Engineer: The target is FAD synthase from Chlamydiota: MPSRTALTIGFFDGVHLGHQDLIRHARARAGSKGTVVAVTFTRHPSLLFKRDSSLFVIYPFEKKLSLLKEAGCDRVLALEFNAKLAELSPKAFLLRILEEIPFSYLILGQGACFGKERRGDENEIKALQKELSFVVEYLPRLTQDGVKISSGVIRSLILQKEFEKASALLGRPYC

The starting minibinder is: MEKSEYEIFEEMEKIIQRLYEILEELEREFEGDEEEAEEIEELKLELLILANELLDWWENRNF

Folding the sequences together gives this model.
Amino acid sequence: MPSRTALTIGFFDGVHLGHQDLIRHARARAGSKGTVVAVTFTRHPSLLFKRDSSLFVIYPFEKKLSLLKEAGCDRVLALEFNAKLAELSPKAFLLRILEEIPFSYLILGQGACFGKERRGDENEIKALQKELSFVVEYLPRLTQDGVKISSGVIRSLILQKEFEKASALLGRPYC
Amino acid sequence: MEKSEYEIFEEMEKIIQRLYEILEELEREFEGDEEEAEEIEELKLELLILANELLDWWENRNF
């Protein structure tokens, strides 16, 4: 049987429990012999990525990469997020990825949008499945105690020095 | 002359970073003044909260 590639896309800041759930589902679709790919983003390192760039992110980029691989990704495709990438239509964005890595499955969180002006909602991406030969699946967002697990919540907890709570949402000790 | 959401996000991020740098400069200048140092620390925290809200807004619009 041909190998299967399952893709998941996001910023993955923190590689928290919600991210880990997406990756586990991507592994289930790829199987033990298939390939799991995380597509993530870098930004231009000039003014925005000083030594203190942690002000906006949970971990430095290299730590994020290692955590994605530990969570079960075989490959990480890191794209520079810039004005040119932001202007792509949803279809053009997926085609850009297909040129680098053919994939059969796309695993996203519920409510995920991408592409210019958020045109890549669930309906738009599902409409591309036949044309681009992939299956997309949308997973419910994980919650803990009624609160969605998100990078923003975790960054807020870290700012408030609530490190035990942040660690719980990350699924690992913070710091 | 409409700016894209990405251009707006970038401009806001640059402003926030510049303000944070100014606060750090002020913190060094008022080193040893406990009342002023505490006020600067509160402003730095408020600015970090704003930065997190901006980043969270951007993330929710793009994945």

Analyst: Nothing here is measured; all structures and effects on binding are computed predictions.

Engineer: Would the binder bind better or worse after F9Y/Y20F?

Analyst: Worse, by prediction. Binder Y9 gains packing on target P45 and L48, and position 20 trades target L55 for R51. But binder Y6 and Q17 lose their hydrogen bonds to the target backbone, which may outweigh that gain.

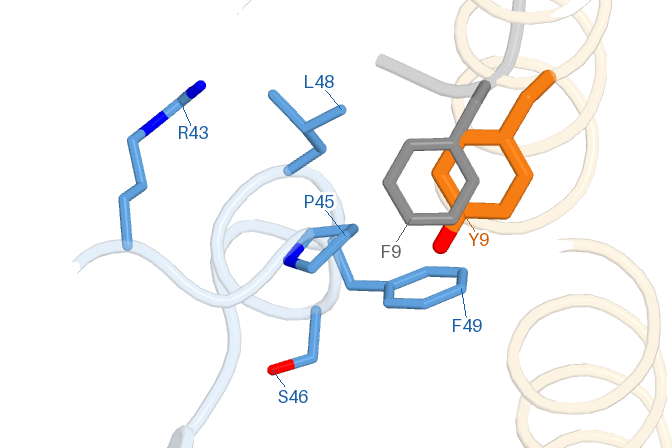
Binder F9Y near target R43, P45 and L48, with the old side chain gray, the new one orange and target residues blue. Dashes in these pictures mark polar contacts in a single prediction; the text follows the consensus of the predictions, so the two can differ.

Engineer: Claim: the A51G/N52D variant binds better than the baseline. Agree or disagree?

Analyst: Disagree; predicted binding is far worse. Binder A51 rests on target F56, and N52 hydrogen-bonds to target G152 and R155. The variant cannot be placed reliably, so its contacts are unknown.

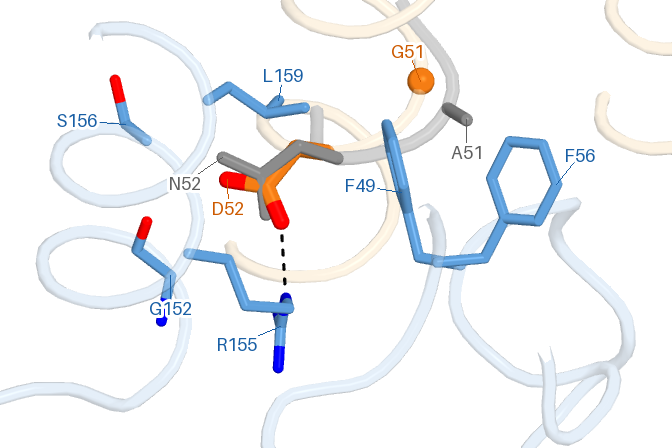
Binder A51G/N52D with target F56, G152 and R155.

Engineer: True or false: A51S/N62D weakens binding.

Analyst: True, it is modelled as far weaker, with no dependable bound position. Both mutations add polarity or charge near target phenylalanines, a possible cause, but their effects cannot be separated.

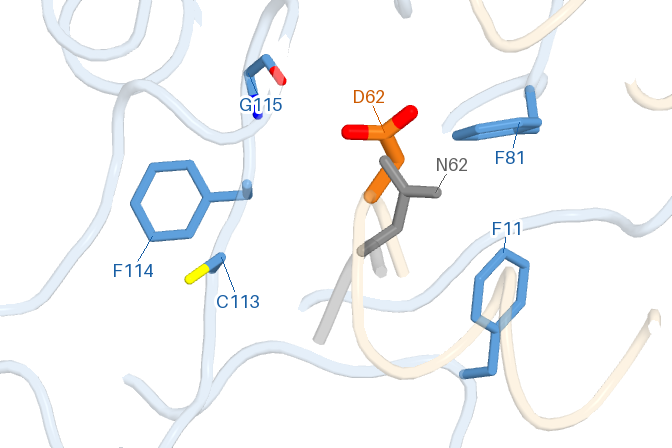
Binder N62D with target F11, F81 and C113.

Engineer: Better or worse after N52H/F63N?

Analyst: Far worse, the prediction says. This replaces both the hydrogen-bonding N52 and the binder's F63 ring, which nestles among target F11, F41, F93 and F114. No trustworthy complex emerges to show which matters more.

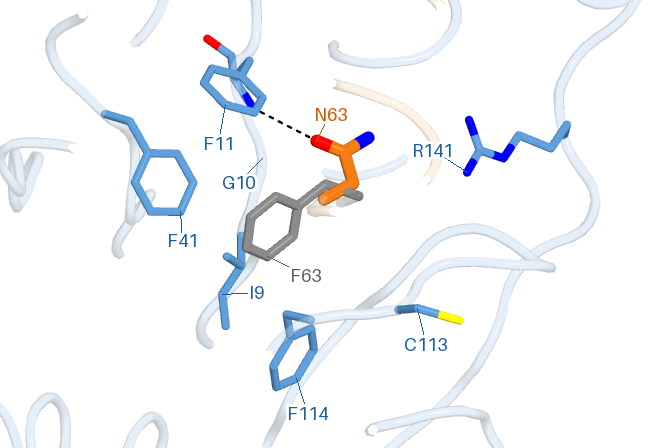
Binder F63N with target F11, F41 and F114.

Engineer: Claim: E25R/N62Y improves on the baseline. Agree?

Analyst: Agree, it is predicted to bind far better and becomes the baseline. Binder N62 only grazes the target, whereas Y62 lies against target F81 and A86. Position 25 makes no lasting contact either way, so the ring covering nonpolar surface is the likelier cause, though it is not tried alone.

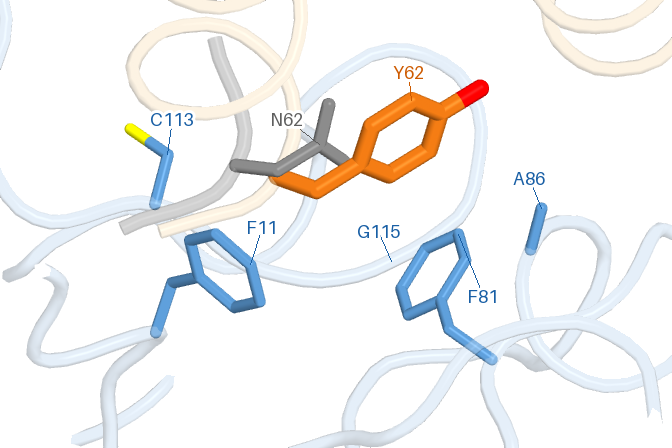
Binder N62Y with target F81 and A86.

Engineer: True or false: Q17I/I49L/A51G makes a weaker binder.

Analyst: False, computed binding is stronger, and these mutations join the baseline. Binder Q17 has no stable contact in the preceding design, while I17 meets target L47, F49 and F56. Binder L49 and L45 settle on target L159, though G51 largely gives up target F56. The added hydrophobic packing plausibly explains the gain.

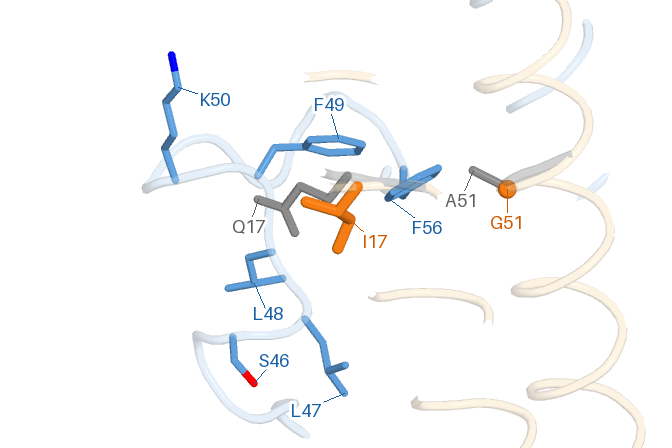
Binder Q17I/A51G with target L47, F49 and F56.

Engineer: Would I17F/L49T/Y62W bind better or worse?

Analyst: Worse, as modelled. Binder F17 shifts toward target L48 and L55, and W62 additionally reaches target F114 and G115. However, binder positions 45 and 49 lose their hold on target L159, which the larger rings may not repay.

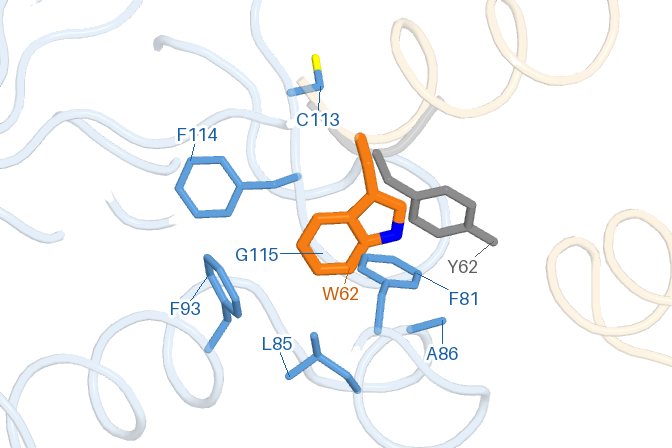
Binder Y62W with target F81, A86, F114 and G115.

Engineer: Claim: E13N/G51A/R61D beats the baseline. Agree or disagree?

Analyst: Disagree; expect far worse binding. Binder position 13 loses its salt bridge to target R43, and position 61 leaves target E117 and R118. Although A51 regains packing on target F56, the whole binder shifts and its Y6 hydrogen bond disappears.

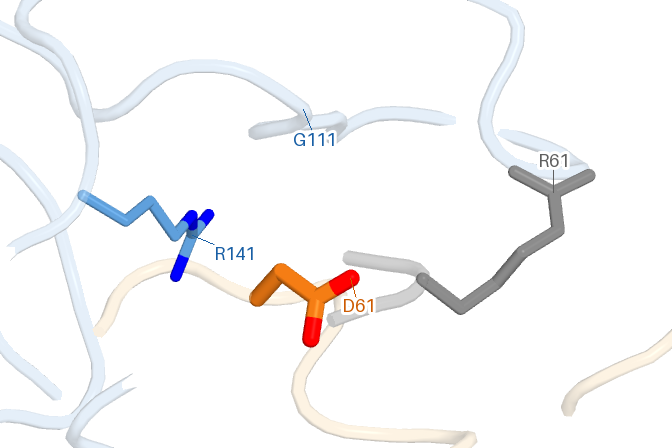
Binder R61D with target G111 and R141, the old binder overlaid on the new pose.

Engineer: True or false: Y6V/E7Q/Y62H weakens binding.

Analyst: True, by a large predicted margin. Binder Y6 hydrogen-bonds to the backbone of target F81 and packs against F81, N82, A83 and A86; valine keeps only A83. Binder H62 also loses target A86, while position 7 has little contact to lose. Smaller side chains seem to underfill this patch.

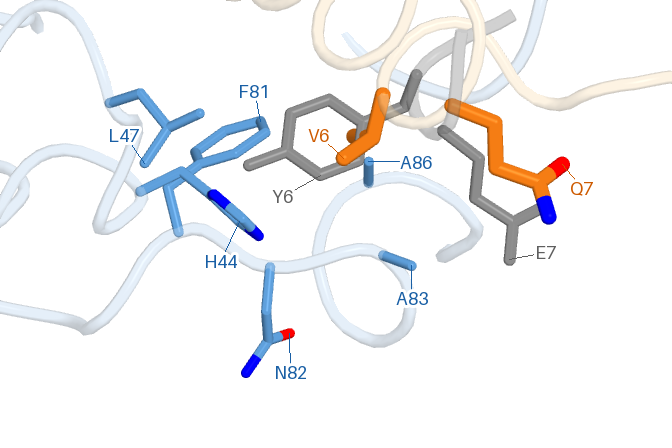
Binder Y6V/E7Q with target F81, N82, A83 and A86.

Engineer: Better or worse with Y6H/L49W/E59D?

Analyst: Far worse, by prediction. Binder H6 lacks the hydrogen bond to target F81, and the shorter D59 keeps its salt bridge to target R155 but loses target F11. Binder W49 spreads over target S156, L159 and Q160, apparently without compensating.

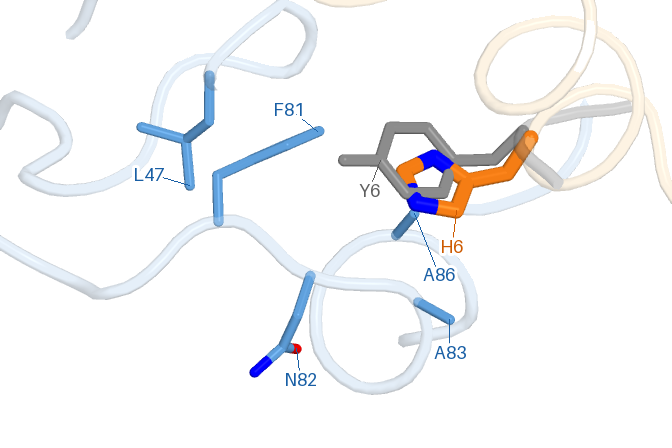
Binder Y6H with target F81, N82 and A83.

Engineer: Claim: E13M/K14E/Y62N is the better binder. Agree?

Analyst: Disagree; it is computed to bind worse. Binder M13 exchanges the salt bridge with target R43 for packing on target F56, E14 only brushes target S46, and N62 surrenders the packing on target F81 and A86. That fits a useful role for tyrosine 62 without proving it.

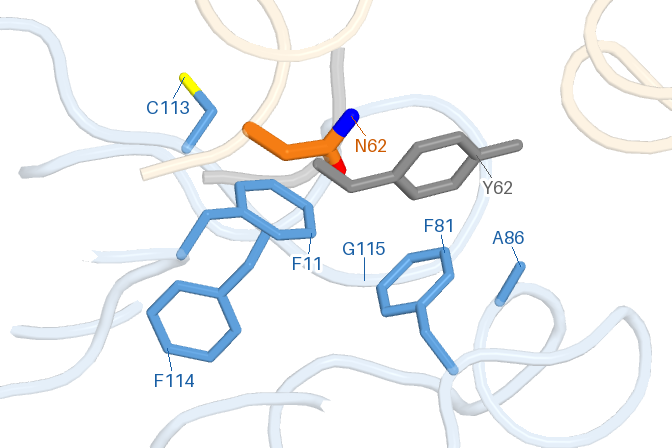
Binder Y62N with target F11, F81 and A86.

Engineer: True or false: L55M/E59M makes binding weaker.

Analyst: True, much weaker in the prediction. The methionines retain packing on target F56 and F11, but both lose target R155. Binder D56 takes over the salt bridge, seemingly an inadequate substitute.

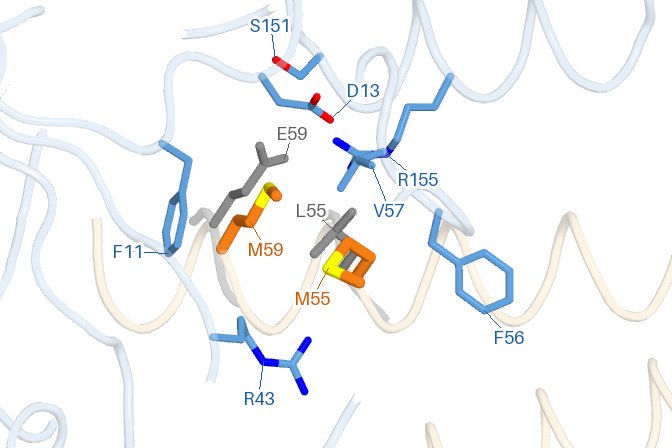
Binder L55M/E59M with target F11, F56 and R155.

Engineer: Would S4K/F9L help or hurt?

Analyst: It is predicted to hurt greatly. Both binder positions go from marginal contact to nothing steady, so their own contacts explain little. The cost may be indirect, as binder Y6 loses its hydrogen bond and its packing on target N82 and A86.

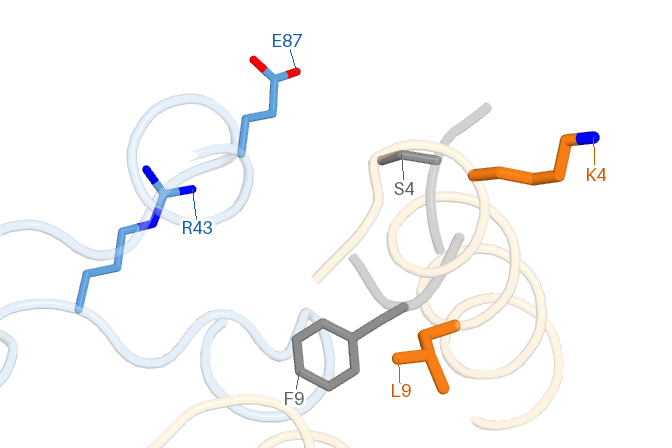
Binder S4K/F9L with target R43 and E87.

Engineer: Claim: Y6M/N52T binds better than the baseline. Agree or disagree?

Analyst: Disagree; modelled binding is far worse. Binder M6 still touches target F81 and A86 but has no hydroxyl to donate a hydrogen bond. Binder T52 has a backbone hydrogen bond with target R155, yet loses the bond to target G152. Packing apparently cannot replace these polar contacts.

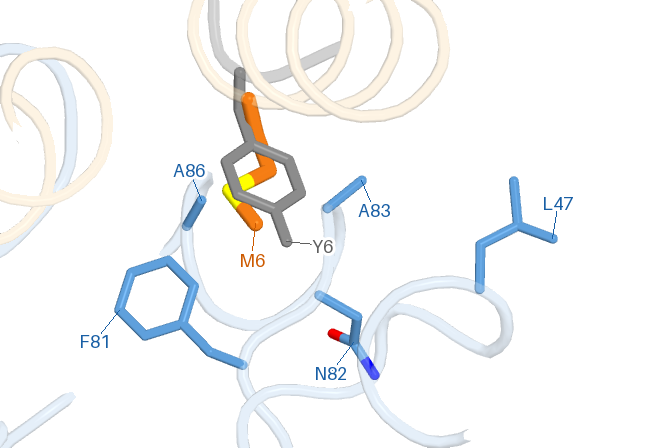
Binder Y6M with target F81 and A86.

Engineer: True or false: Y20F/Y62F/F63E weakens the binder.

Analyst: True, predicted binding falls sharply. Binder E63 abandons the aromatic pocket for hydrogen bonds with target F12, H19 and R141, while F62 moves against target F11 and F41. Binder F20 also loses target F49. One ring probably cannot do the work of both Y62 and F63.

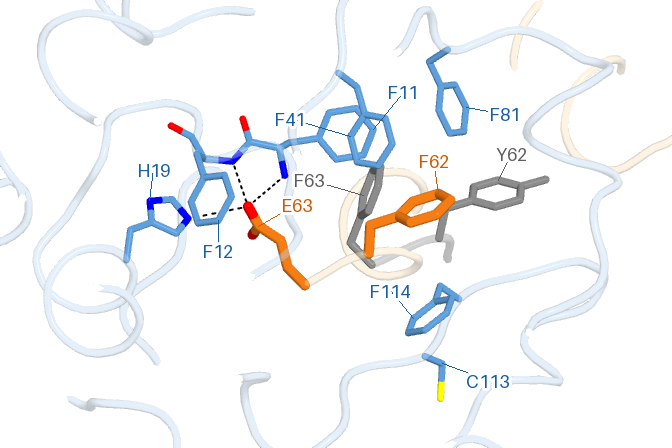
Binder Y62F/F63E with target F11, F12, H19 and F41.

Engineer: Better or worse after Y20M/E59I/R61K?

Analyst: Far worse, as computed. Binder M20 lets go of target F49 and L55, K61 scarcely reaches target E117 and R118, and I59 keeps target F11 but cannot pair with target R155. Binder D56 again picks up that salt bridge without rescuing the variant.

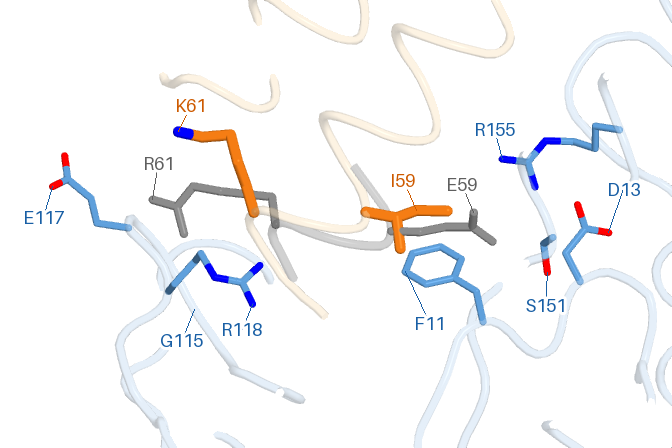
Binder E59I/R61K with target F11, E117, R118 and R155.

Engineer: Which design is best overall?

Analyst: The one carrying Q17I/E25R/I49L/A51G/N62Y, predicted to bind far better than the start, with a confidently modelled interface: MEKSEYEIFEEMEKIIIRLYEILERLEREFEGDEEEAEEIEELKLELLLLGNELLDWWENRYF

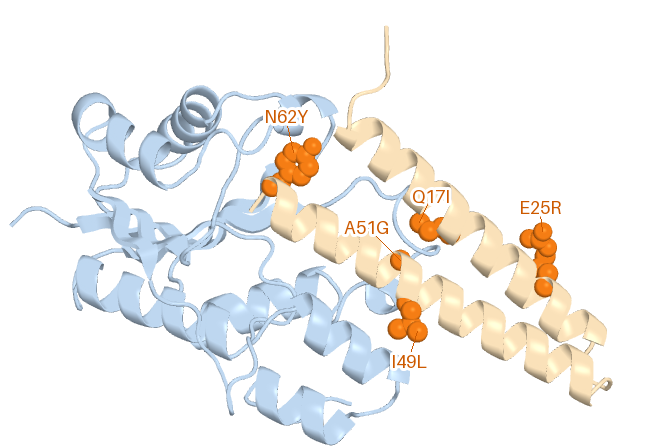
The final complex, with the target pale blue, the binder pale orange and side chains that differ from the start as orange spheres.

Engineer: What does this target want from a binder?

Analyst: The mutations come in groups, so individual roles are inferences. The predictions favor an aromatic cluster, binder W58, Y62 and F63, against target F11, F41 and F81. They also favor aliphatic side chains at binder 17, facing target L47, F49 and F56, and at 45, 48 and 49, facing target L159. Binder Y20 and L55 extend that packing.

The favored polar anchors are binder Y6 bonding to the backbone of target F81, N52 to target G152 and R155, and glutamates 13 and 59 pairing with target R43 and R155. Binder R61 seems worth keeping despite the like charge of target R118. The predictions argue against small polar or charged residues at binder 62 and 63, trading polar anchors for packing, and mutations that dislodge Y6, even from elsewhere in the binder.